# Mutating a minibinder against the conodipine-M alpha chain

Target, the conodipine-M alpha chain from Littorina saxatilis: MRLLLLLCLLCMAVWRVDGNCGTVRPNGCSNYGVFTEFEHIFTRACNWHDICYGCARHSRQSCDEHFHRNLLAACRWHYRGYRFHSTRNMCETHANAYRLGVNTFGWLHYNSNKPWFCRGLLSILPGCH

Starting binder, 90 residues: DMPFLSPGEREAMRRRLRKMLQRLQALDQRLKDAVELVKAELAEVQASPDANSPAGRQEIRDLKELIRKIKALIAVIEQAQRQVREELAQ

The two are predicted to dock like this:
């Protein structure tokens, strides 16, 4: 229980996003802190991960693994071609950071109980505060 | 700078990279502060009368694992900083 409280405080102090602590209502990458430089290409992966966590679609480890693969794929697609090699590498390093960030601090946002409203994955869920 | 950018585009890219570096450095410091907070909690648990209980031993393992995870994240953030600095040095 003390670890749970410590992770909550660390999530609020270190891994902050403006006004959010995660929900099943997808809101892009706003829950993943300062990594905004590639947020525009990561939005779909972040939305999927929000639903994965909020509806317990997979285990938390599996949600994070799919997240990482989706983030890397976004980098490789958006920055395809030789002339984007450096930017693609930076994008993939950010993807690695996003994966580690949610694996380390994201457990508070993972709903291990399947909410009744998750039968329709597009259902609106309460915001986090 | 990317070799296919105009001088104006290269300067705009450099401004973005400097902002990115500043943000990465701020996150790096926040993560290092978080490591120190977890270390303080670990020291408190290790010094408690319950440190050798099954619950105390599990909490010590969990705190040590949390420190390892935060340090792994710091390493990736510092890799990102190196990549940005390399681009700015061109």
């Amino acid at each position: 229980m003390r670890l749970l409280l410590l992770l909550c405080l660390l999530c609020m102090a270190v891994w902050r996003v403006d006004g959010n602590c995660g929900t099943v209502r997808p809101n892009g990458c706003s829950n993943y802190g300062v990594f905004t430089e590639f947020e525009h290409i990561f939005t779909r992966a972040c939305n999927w991960h929000d639903i994965c966590y909020g509806c317990a679609r997979h285990s938390r480890q599996s949600c994070d693994e799919h997240f990482h693969r989706n983030l890397l794929a976004a980098c490789r697609w958006h920055y395809r071609g030789y002339r984007f090699h450096s930017t693609r590498n930076m994008c993939e390093t950010h993807a690695n950071a996003y994966r580690l960030g949610v694996n380390t601090f994201g457990w508070l946002h993972y709903n291990s109980n399947k909410p009744w409203f998750c039968r329709g994955l597009l259902s609106i869920l309460p915001g986090c505060h | 700078d990317m070799p296919f950018l105009s001088p104006g585009e290269r300067e705009a890219m450099r401004r973005r990279l400097r902002k990115m570096l500043q943000r990465l450095q701020a996150l790096d410091q926040r993560l290092k502060d978080a490591v120190e907070l977890v270390k303080a909690e670990l020291a408190e648990v290790q010094a408690s009368p319950d440190a050798n209980s099954p619950a105390g031993r599990q909490e010590i393992r969990d705190l040590k694992e949390l420190i390892r995870k935060i340090k792994a994240l710091i390493a990736v953030i510092e890799q990102a900083q190196r990549q940005v600095r390399e681009e700015l040095a061109q």

The site was a mostly helical face of the target, running from Ser86 through Met90, Ala97 and Leu100 to Phe105, together with loops carrying Val34, Phe35, Glu37 and Arg83. The starting binder laid two helices against it and also reached the target's N-terminal segment.

All structures here were computed, and each reported effect came from a prediction of the interface rather than a measurement. Every step made one mutation in the binder and compared it with the best design so far.

## 1. Arg16 to Trp

Replacing Arg16 with Trp made the modelled interface deteriorate sharply. This arginine in the first helix had only grazed the target's Glu37, yet the variant had no reliable binding pose. So faint a contact did not explain the loss.

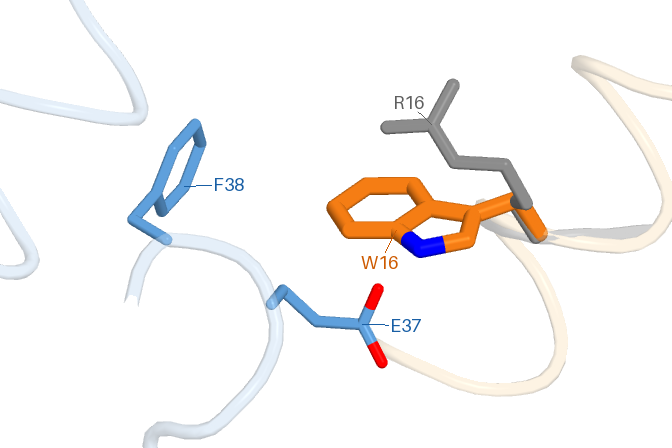
Arg16 to Trp overlaid on the earlier pose near Glu37 and Phe38, with the old side chain gray, the new one orange and target residues blue. In every panel, a dashed line is a polar contact in that particular model; some don't hold up in repeat predictions, and the text doesn't count them.

## 2. Leu17 to Ile

Leu17 to Ile was predicted to be strongly deleterious. The leucine, also in the first helix, had rested against the target's Met90, and the variant could not be placed with confidence. Isoleucine is just as hydrophobic but branches nearer the backbone, so shape may have mattered.

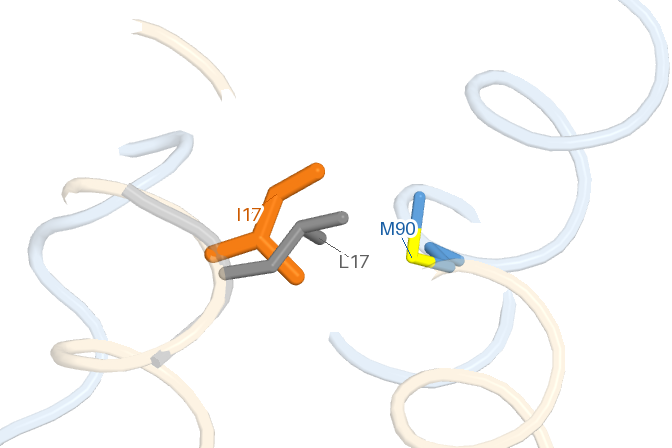
Leu17 to Ile overlaid on the earlier pose, beside the target's Met90.

## 3. Met20 to Leu

Changing Met20 to Leu was computed to be highly unfavorable. Methionine had lain against the target's Glu37, and no dependable pose remained without it. A shorter, branched leucine perhaps could not follow the surface as the flexible methionine had.

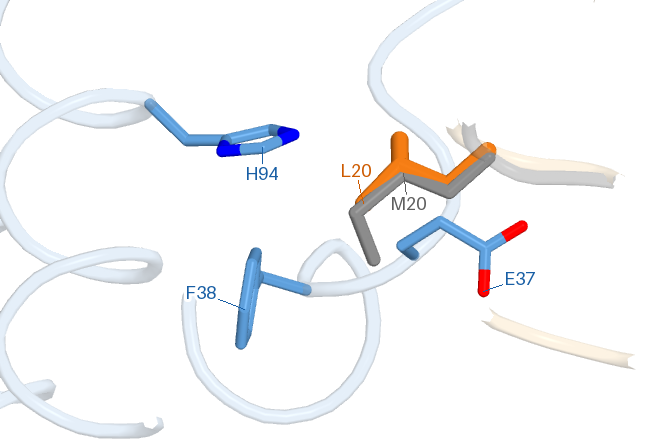
Met20 to Leu overlaid on the earlier pose, with target residues Glu37, Phe38 and His94.

## 4. Leu31 to Val

With Leu31 mutated to Val, the modelled interface deteriorated badly. Leucine had reached from the first helix to the target's Val14 and Phe105. The variant's placement was uncertain, possibly because valine was too short to maintain that hydrophobic packing.

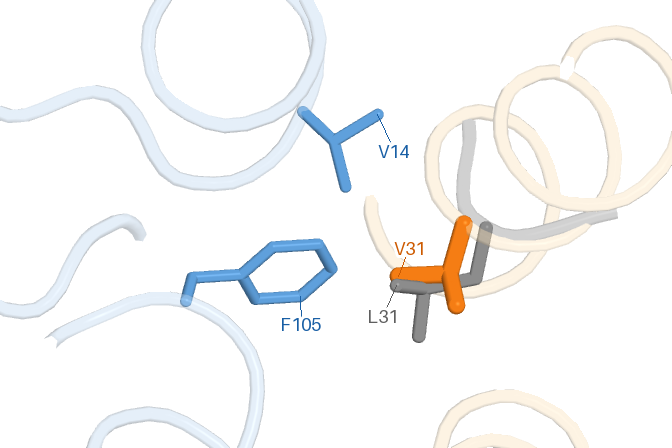
Leu31 to Val overlaid on the earlier pose, near the target's Val14 and Phe105.

## 5. Glu59 to Gln

Glu59 to Gln was predicted to be very deleterious. The glutamate, in the second helix, had just brushed the target's Arg2 and Leu3, and the variant gave no trustworthy pose. Losing a negative charge near Arg2 may have contributed, but the contacts were too thin to account for the result.

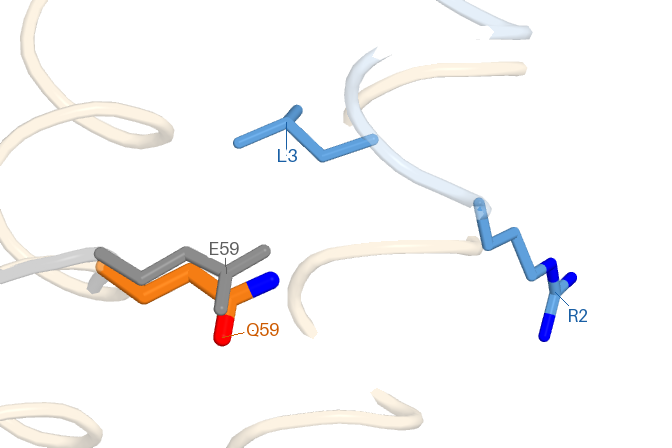
Glu59 to Gln, with the target's Arg2 and Leu3.

## 6. Leu73 to His

Putting His in place of Leu73 was computed to be strongly unfavorable. From the second helix, leucine had packed against the target's Ala97 and Leu100. A polar ring probably suited that nonpolar patch poorly, and no convincing pose emerged.

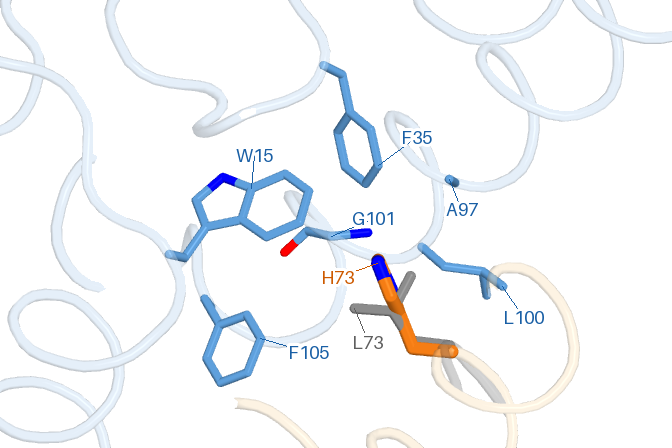
Leu73 to His overlaid on the earlier pose, among target residues including Ala97, Leu100 and Phe105.

## 7. Arg23 to Asn

When Arg23 became Asn, the modelled interface improved. In the first helix, arginine had touched the target's Val34, hydrogen-bonded to Thr36 and formed a salt bridge with Glu37. Asparagine only skimmed Val34 and Thr36, so the gain was not evident from its own contacts. Asn23 was carried forward.

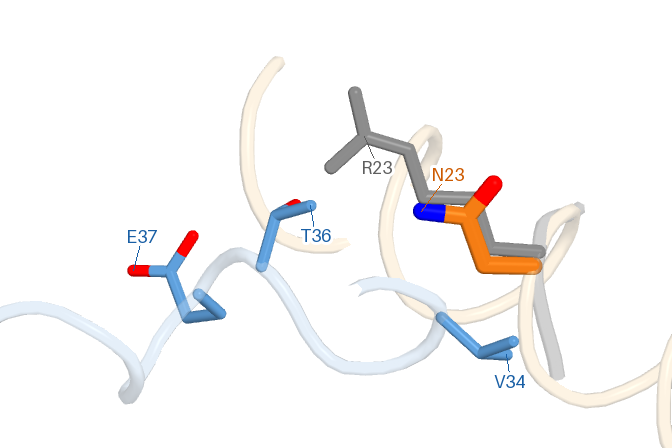
Arg23 to Asn, with the target's Val34, Thr36 and Glu37.

## 8. Asp1 to Gln

Asp1 to Gln was predicted to be severely deleterious. In the best design so far, this N-terminal aspartate sat against the target's Phe84 and Ser86, hydrogen-bonding to the backbone of Ser86 and Thr87 and to the Thr87 side chain. The variant had no reliable pose, perhaps because glutamine's extra length put its polar group out of register.

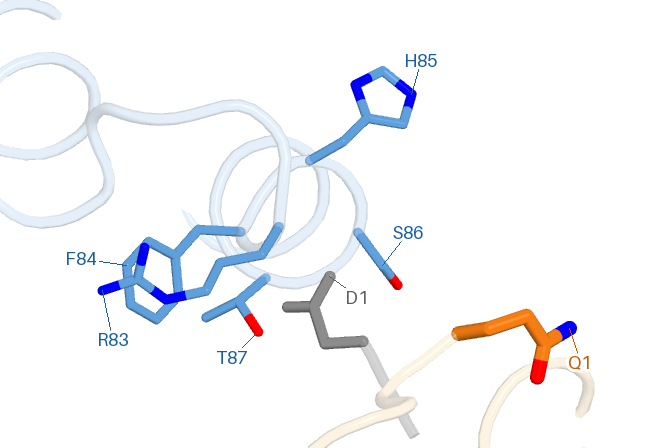
Asp1 to Gln, beside the target's stretch from Arg83 to Thr87.

## 9. Glu59 to Lys

Mutating Glu59 to Lys was computed to be unfavorable. The glutamate's light touch on the target's Arg2 and Leu3 gave way to no consistent contact, although the binder's Asn23 now packed against Val34. Like the glutamine result, this suggested that a negative charge was useful near Arg2.

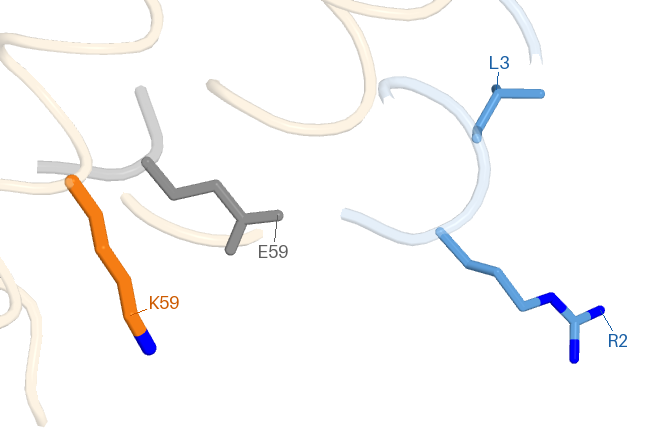
Glu59 to Lys, with the target's Arg2 and Leu3.

## 10. Leu66 to Ser

The modelled interface deteriorated greatly when Leu66 was changed to Ser. This second-helix leucine had met the target's Leu7, and the variant could not be positioned reliably. Small, polar serine presumably gave up that hydrophobic contact and may also have weakened the helix.

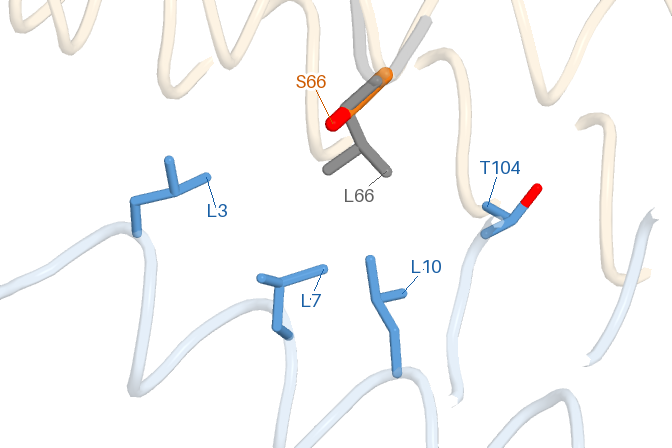
Leu66 to Ser overlaid on the earlier pose, with target residues Leu3, Leu7, Leu10 and Thr104.

## 11. Leu17 to Ser

Leu17 to Ser was predicted to be highly deleterious. A side chain that had packed against the target's Met90 was cut back to a small polar one, leaving the pose uncertain. Taken with the isoleucine result, this implied that both leucine's bulk and its shape mattered.

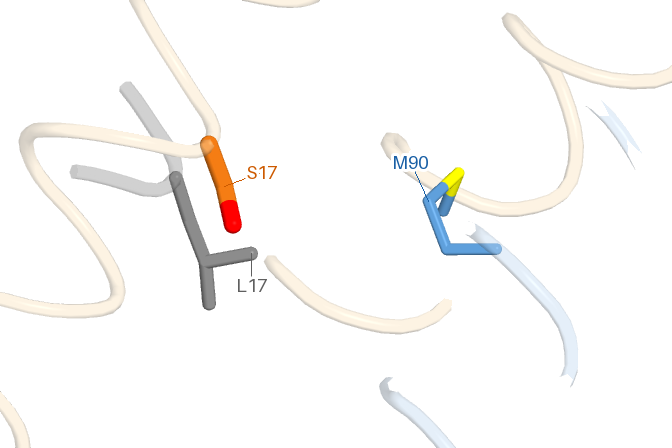
Leu17 to Ser, beside the target's Met90.

## 12. Ile70 to Thr

Swapping Ile70 for Thr was computed to be very unfavorable. Isoleucine had packed from the second helix onto the target's Phe105, whereas threonine only grazed Thr104 and Phe105. It kept the branching but offered less nonpolar surface to the ring, the likely cost. A new contact between the binder's Gln83 and the target's Thr93 did not compensate.

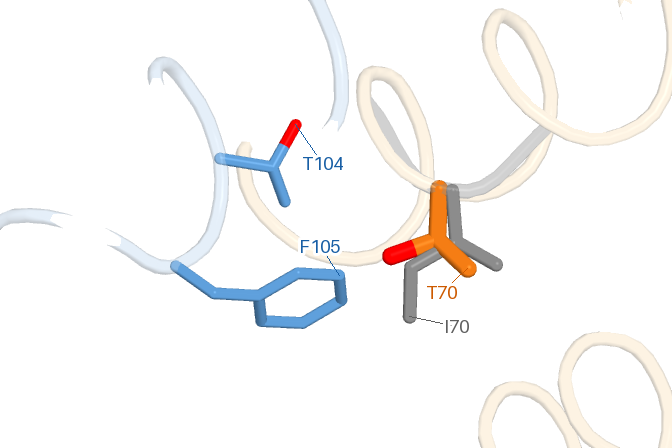
Ile70 to Thr, with the target's Thr104 and Phe105.

## 13. Leu24 to Glu

Leu24 to Glu was predicted to be beneficial. Leucine had leaned from the first helix on the target's Phe35, while glutamate formed a hydrogen bond with His94 instead. A carboxylate is a good partner for histidine, and this directional contact may have helped fix the helix in place. Glu24 joined Asn23 in the best design so far.

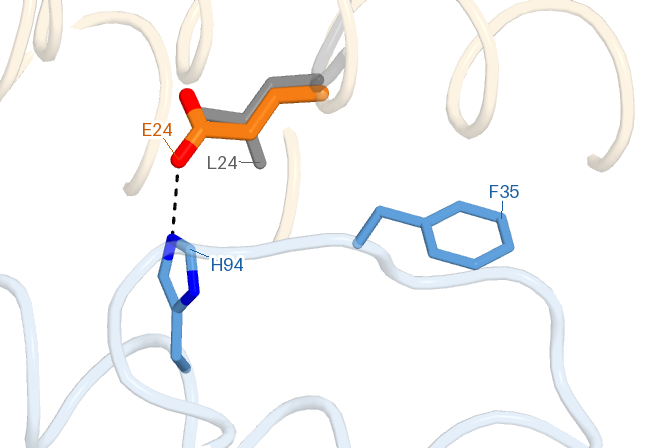
Leu24 to Glu, with the target's Phe35 and His94.

## 14. Leu73 to Ile

Leu73 to Ile left the modelled interface essentially unchanged. Packing shifted from the target's Ala97 and Leu100 to Leu100 and Thr104, and the binder's Asp1 lost a hydrogen bond to the backbone of His85. Given the earlier histidine result, aliphatic character seemed more important here than exact shape. Leucine was retained.

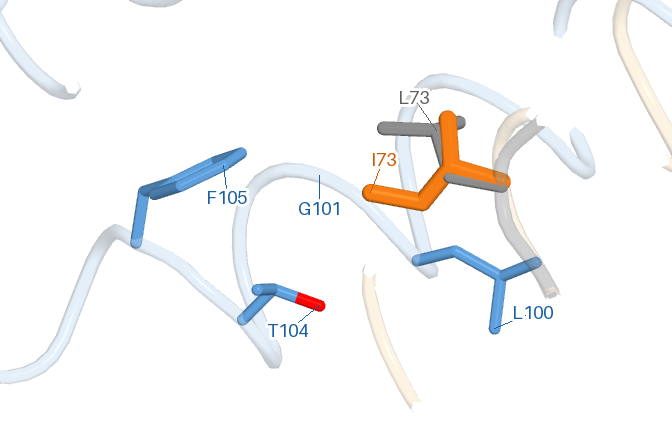
Leu73 to Ile with the old binder overlaid on the new pose, near the target's Leu100, Gly101, Thr104 and Phe105.

## 15. Arg16 to Trp

Made this time alongside Asn23 and Glu24, Arg16 to Trp was predicted to be neutral. Arginine had by now formed a salt bridge with the target's Glu37. Tryptophan traded that for packing against Glu37, Phe38 and Thr87, and the binder's Asn23 gained a hydrogen bond to Glu37, which may have balanced the loss. The contrast with step 1 showed how much an effect could depend on the rest of the design. Arg16 stayed.

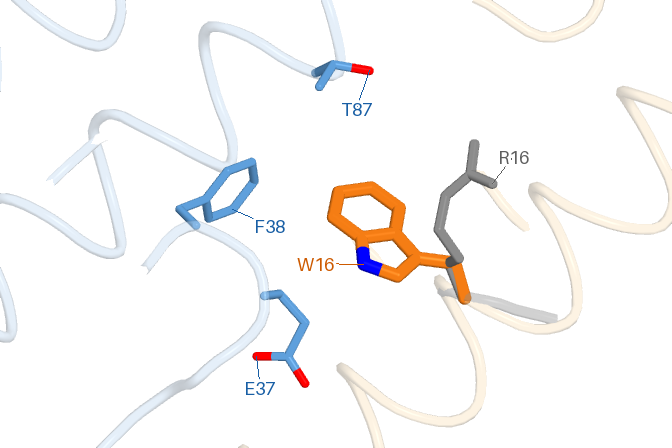
Arg16 to Trp with the old binder overlaid on the new pose, near the target's Glu37, Phe38 and Thr87.

## 16. Lys69 to Tyr

Replacing Lys69 with Tyr was computed to be strongly unfavorable. This second-helix lysine had hydrogen-bonded to the target's Asn103 and touched Thr104, despite lying near the positive Arg60. Tyrosine kept only the Thr104 contact, and the binder's Leu31 lost its hold on Phe105. Those losses apparently outweighed both the removal of the repulsion and new salt bridges from the binder's Glu41 and Glu44 to the target's Arg2.

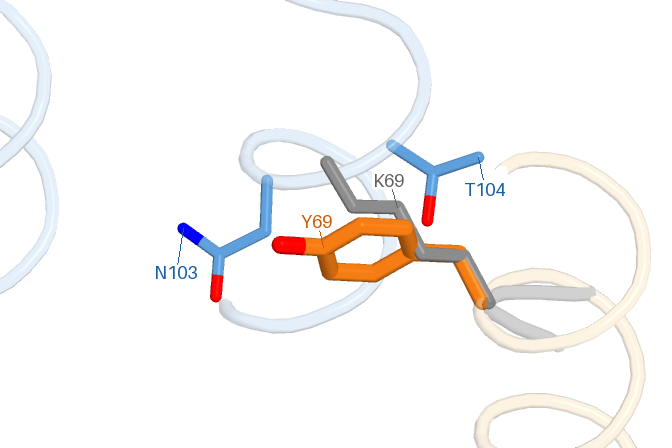
Lys69 to Tyr with the old binder overlaid on the new pose, near the target's Asn103 and Thr104.

## 17. Asp1 to Asn

Asp1 to Asn was predicted to be neutral. Asparagine still touched the target's Phe84 and hydrogen-bonded to Thr87, but lost the Ser86 packing and the bonds to the backbone of His85, Ser86 and Thr87. Length may have mattered more than charge, although glutamine had been tried before Glu24 was present. Aspartate remained.

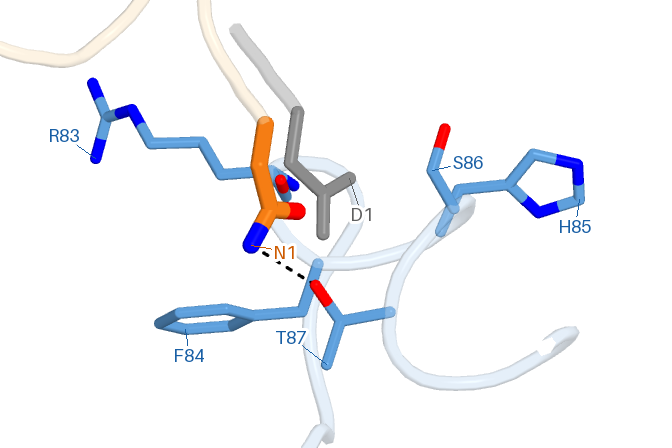
Asp1 to Asn with the old binder overlaid on the new pose, beside target residues Arg83 to Thr87.

## 18. Asn23 to Met

Changing Asn23 to Met made little difference to the modelled interface. Asparagine had only brushed the target's Phe35, whereas methionine settled against Val34 and Thr36, and the binder's Gln83 picked up packing with Thr93. The added contact brought no advantage, suggesting that the position accepted quite different uncharged side chains. Asn23 was kept.

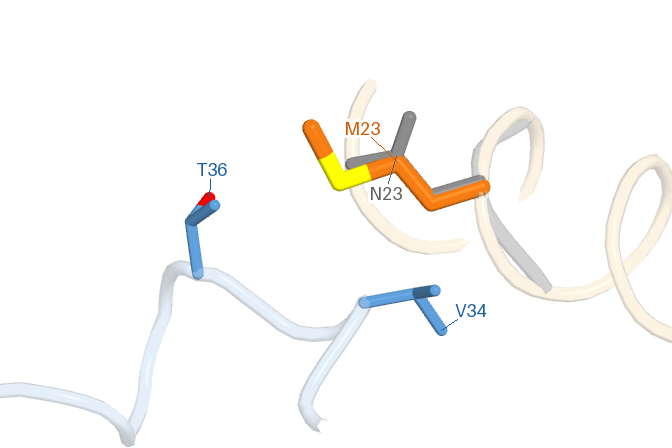
Asn23 to Met with the old binder overlaid on the new pose, near the target's Val34 and Thr36.

## 19. Val84 to Tyr

With Val84 changed to Tyr, the modelled interface deteriorated sharply. Valine, late in the second helix, had scarcely reached the target's Met90. Tyrosine packed against it and hydrogen-bonded to His94, while the binder's Glu41 and Glu44 gained contacts with the target's Arg2. However, the binder's Met20 lost its packing against His94, so the large ring may have crowded out a better arrangement.

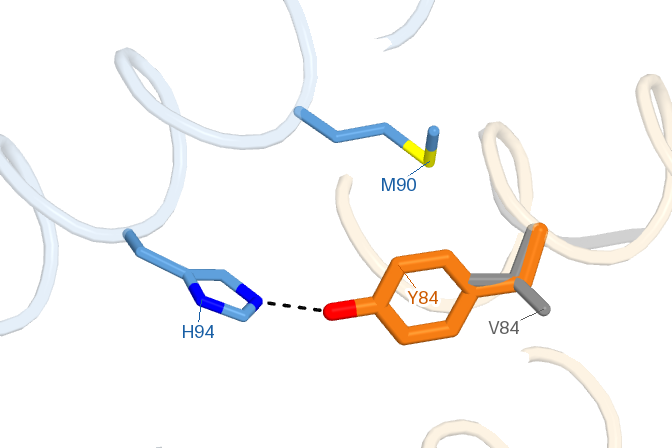
Val84 to Tyr with the old binder overlaid on the new pose, near the target's Met90 and His94.

## What the predictions favored

The best design overall came from step 13 and carried Arg23 to Asn and Leu24 to Glu. Its interface was predicted with confidence and computed to be far more favorable than the starting one.

Final binder: DMPFLSPGEREAMRRRLRKMLQNEQALDQRLKDAVELVKAELAEVQASPDANSPAGRQEIRDLKELIRKIKALIAVIEQAQRQVREELAQ

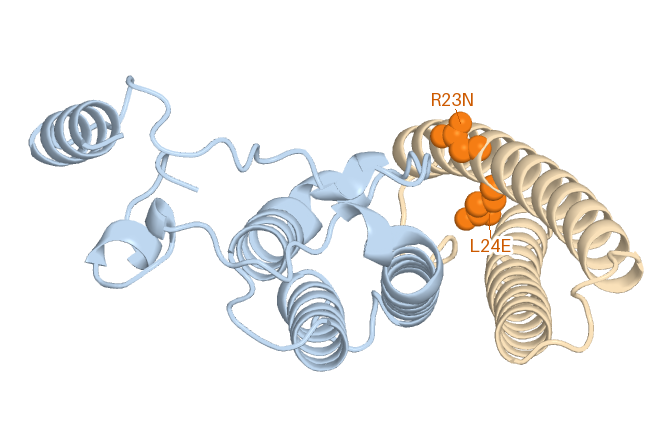
The final complex, with the target pale blue, the binder pale orange and the mutated side chains Asn23 and Glu24 as orange spheres.

The predictions favored nonpolar binder side chains of the right shape across the interface: Leu17 against the target's Met90, Met20 against Glu37, Phe38 and His94, Leu31 and Ile70 against Phe105, and Leu or Ile at position 73 against Leu100. Leu66 was also worth keeping, although it was not among the final contacts.

The preferred polar partners were the binder's Glu24 for the target's His94, Lys69 for Asn103, and Asp or Asn at position 1 for Thr87. Position 23 did well with uncharged Asn or Met, position 16 accepted Arg or Trp in the final design, and position 59 favored Glu for reasons the contacts left unclear.

The changes to avoid, as modelled, were shrinking the nonpolar side chains or making them polar, reshaping those at positions 17 and 20, lengthening residue 1, and placing a large ring such as tyrosine at position 69 or 84.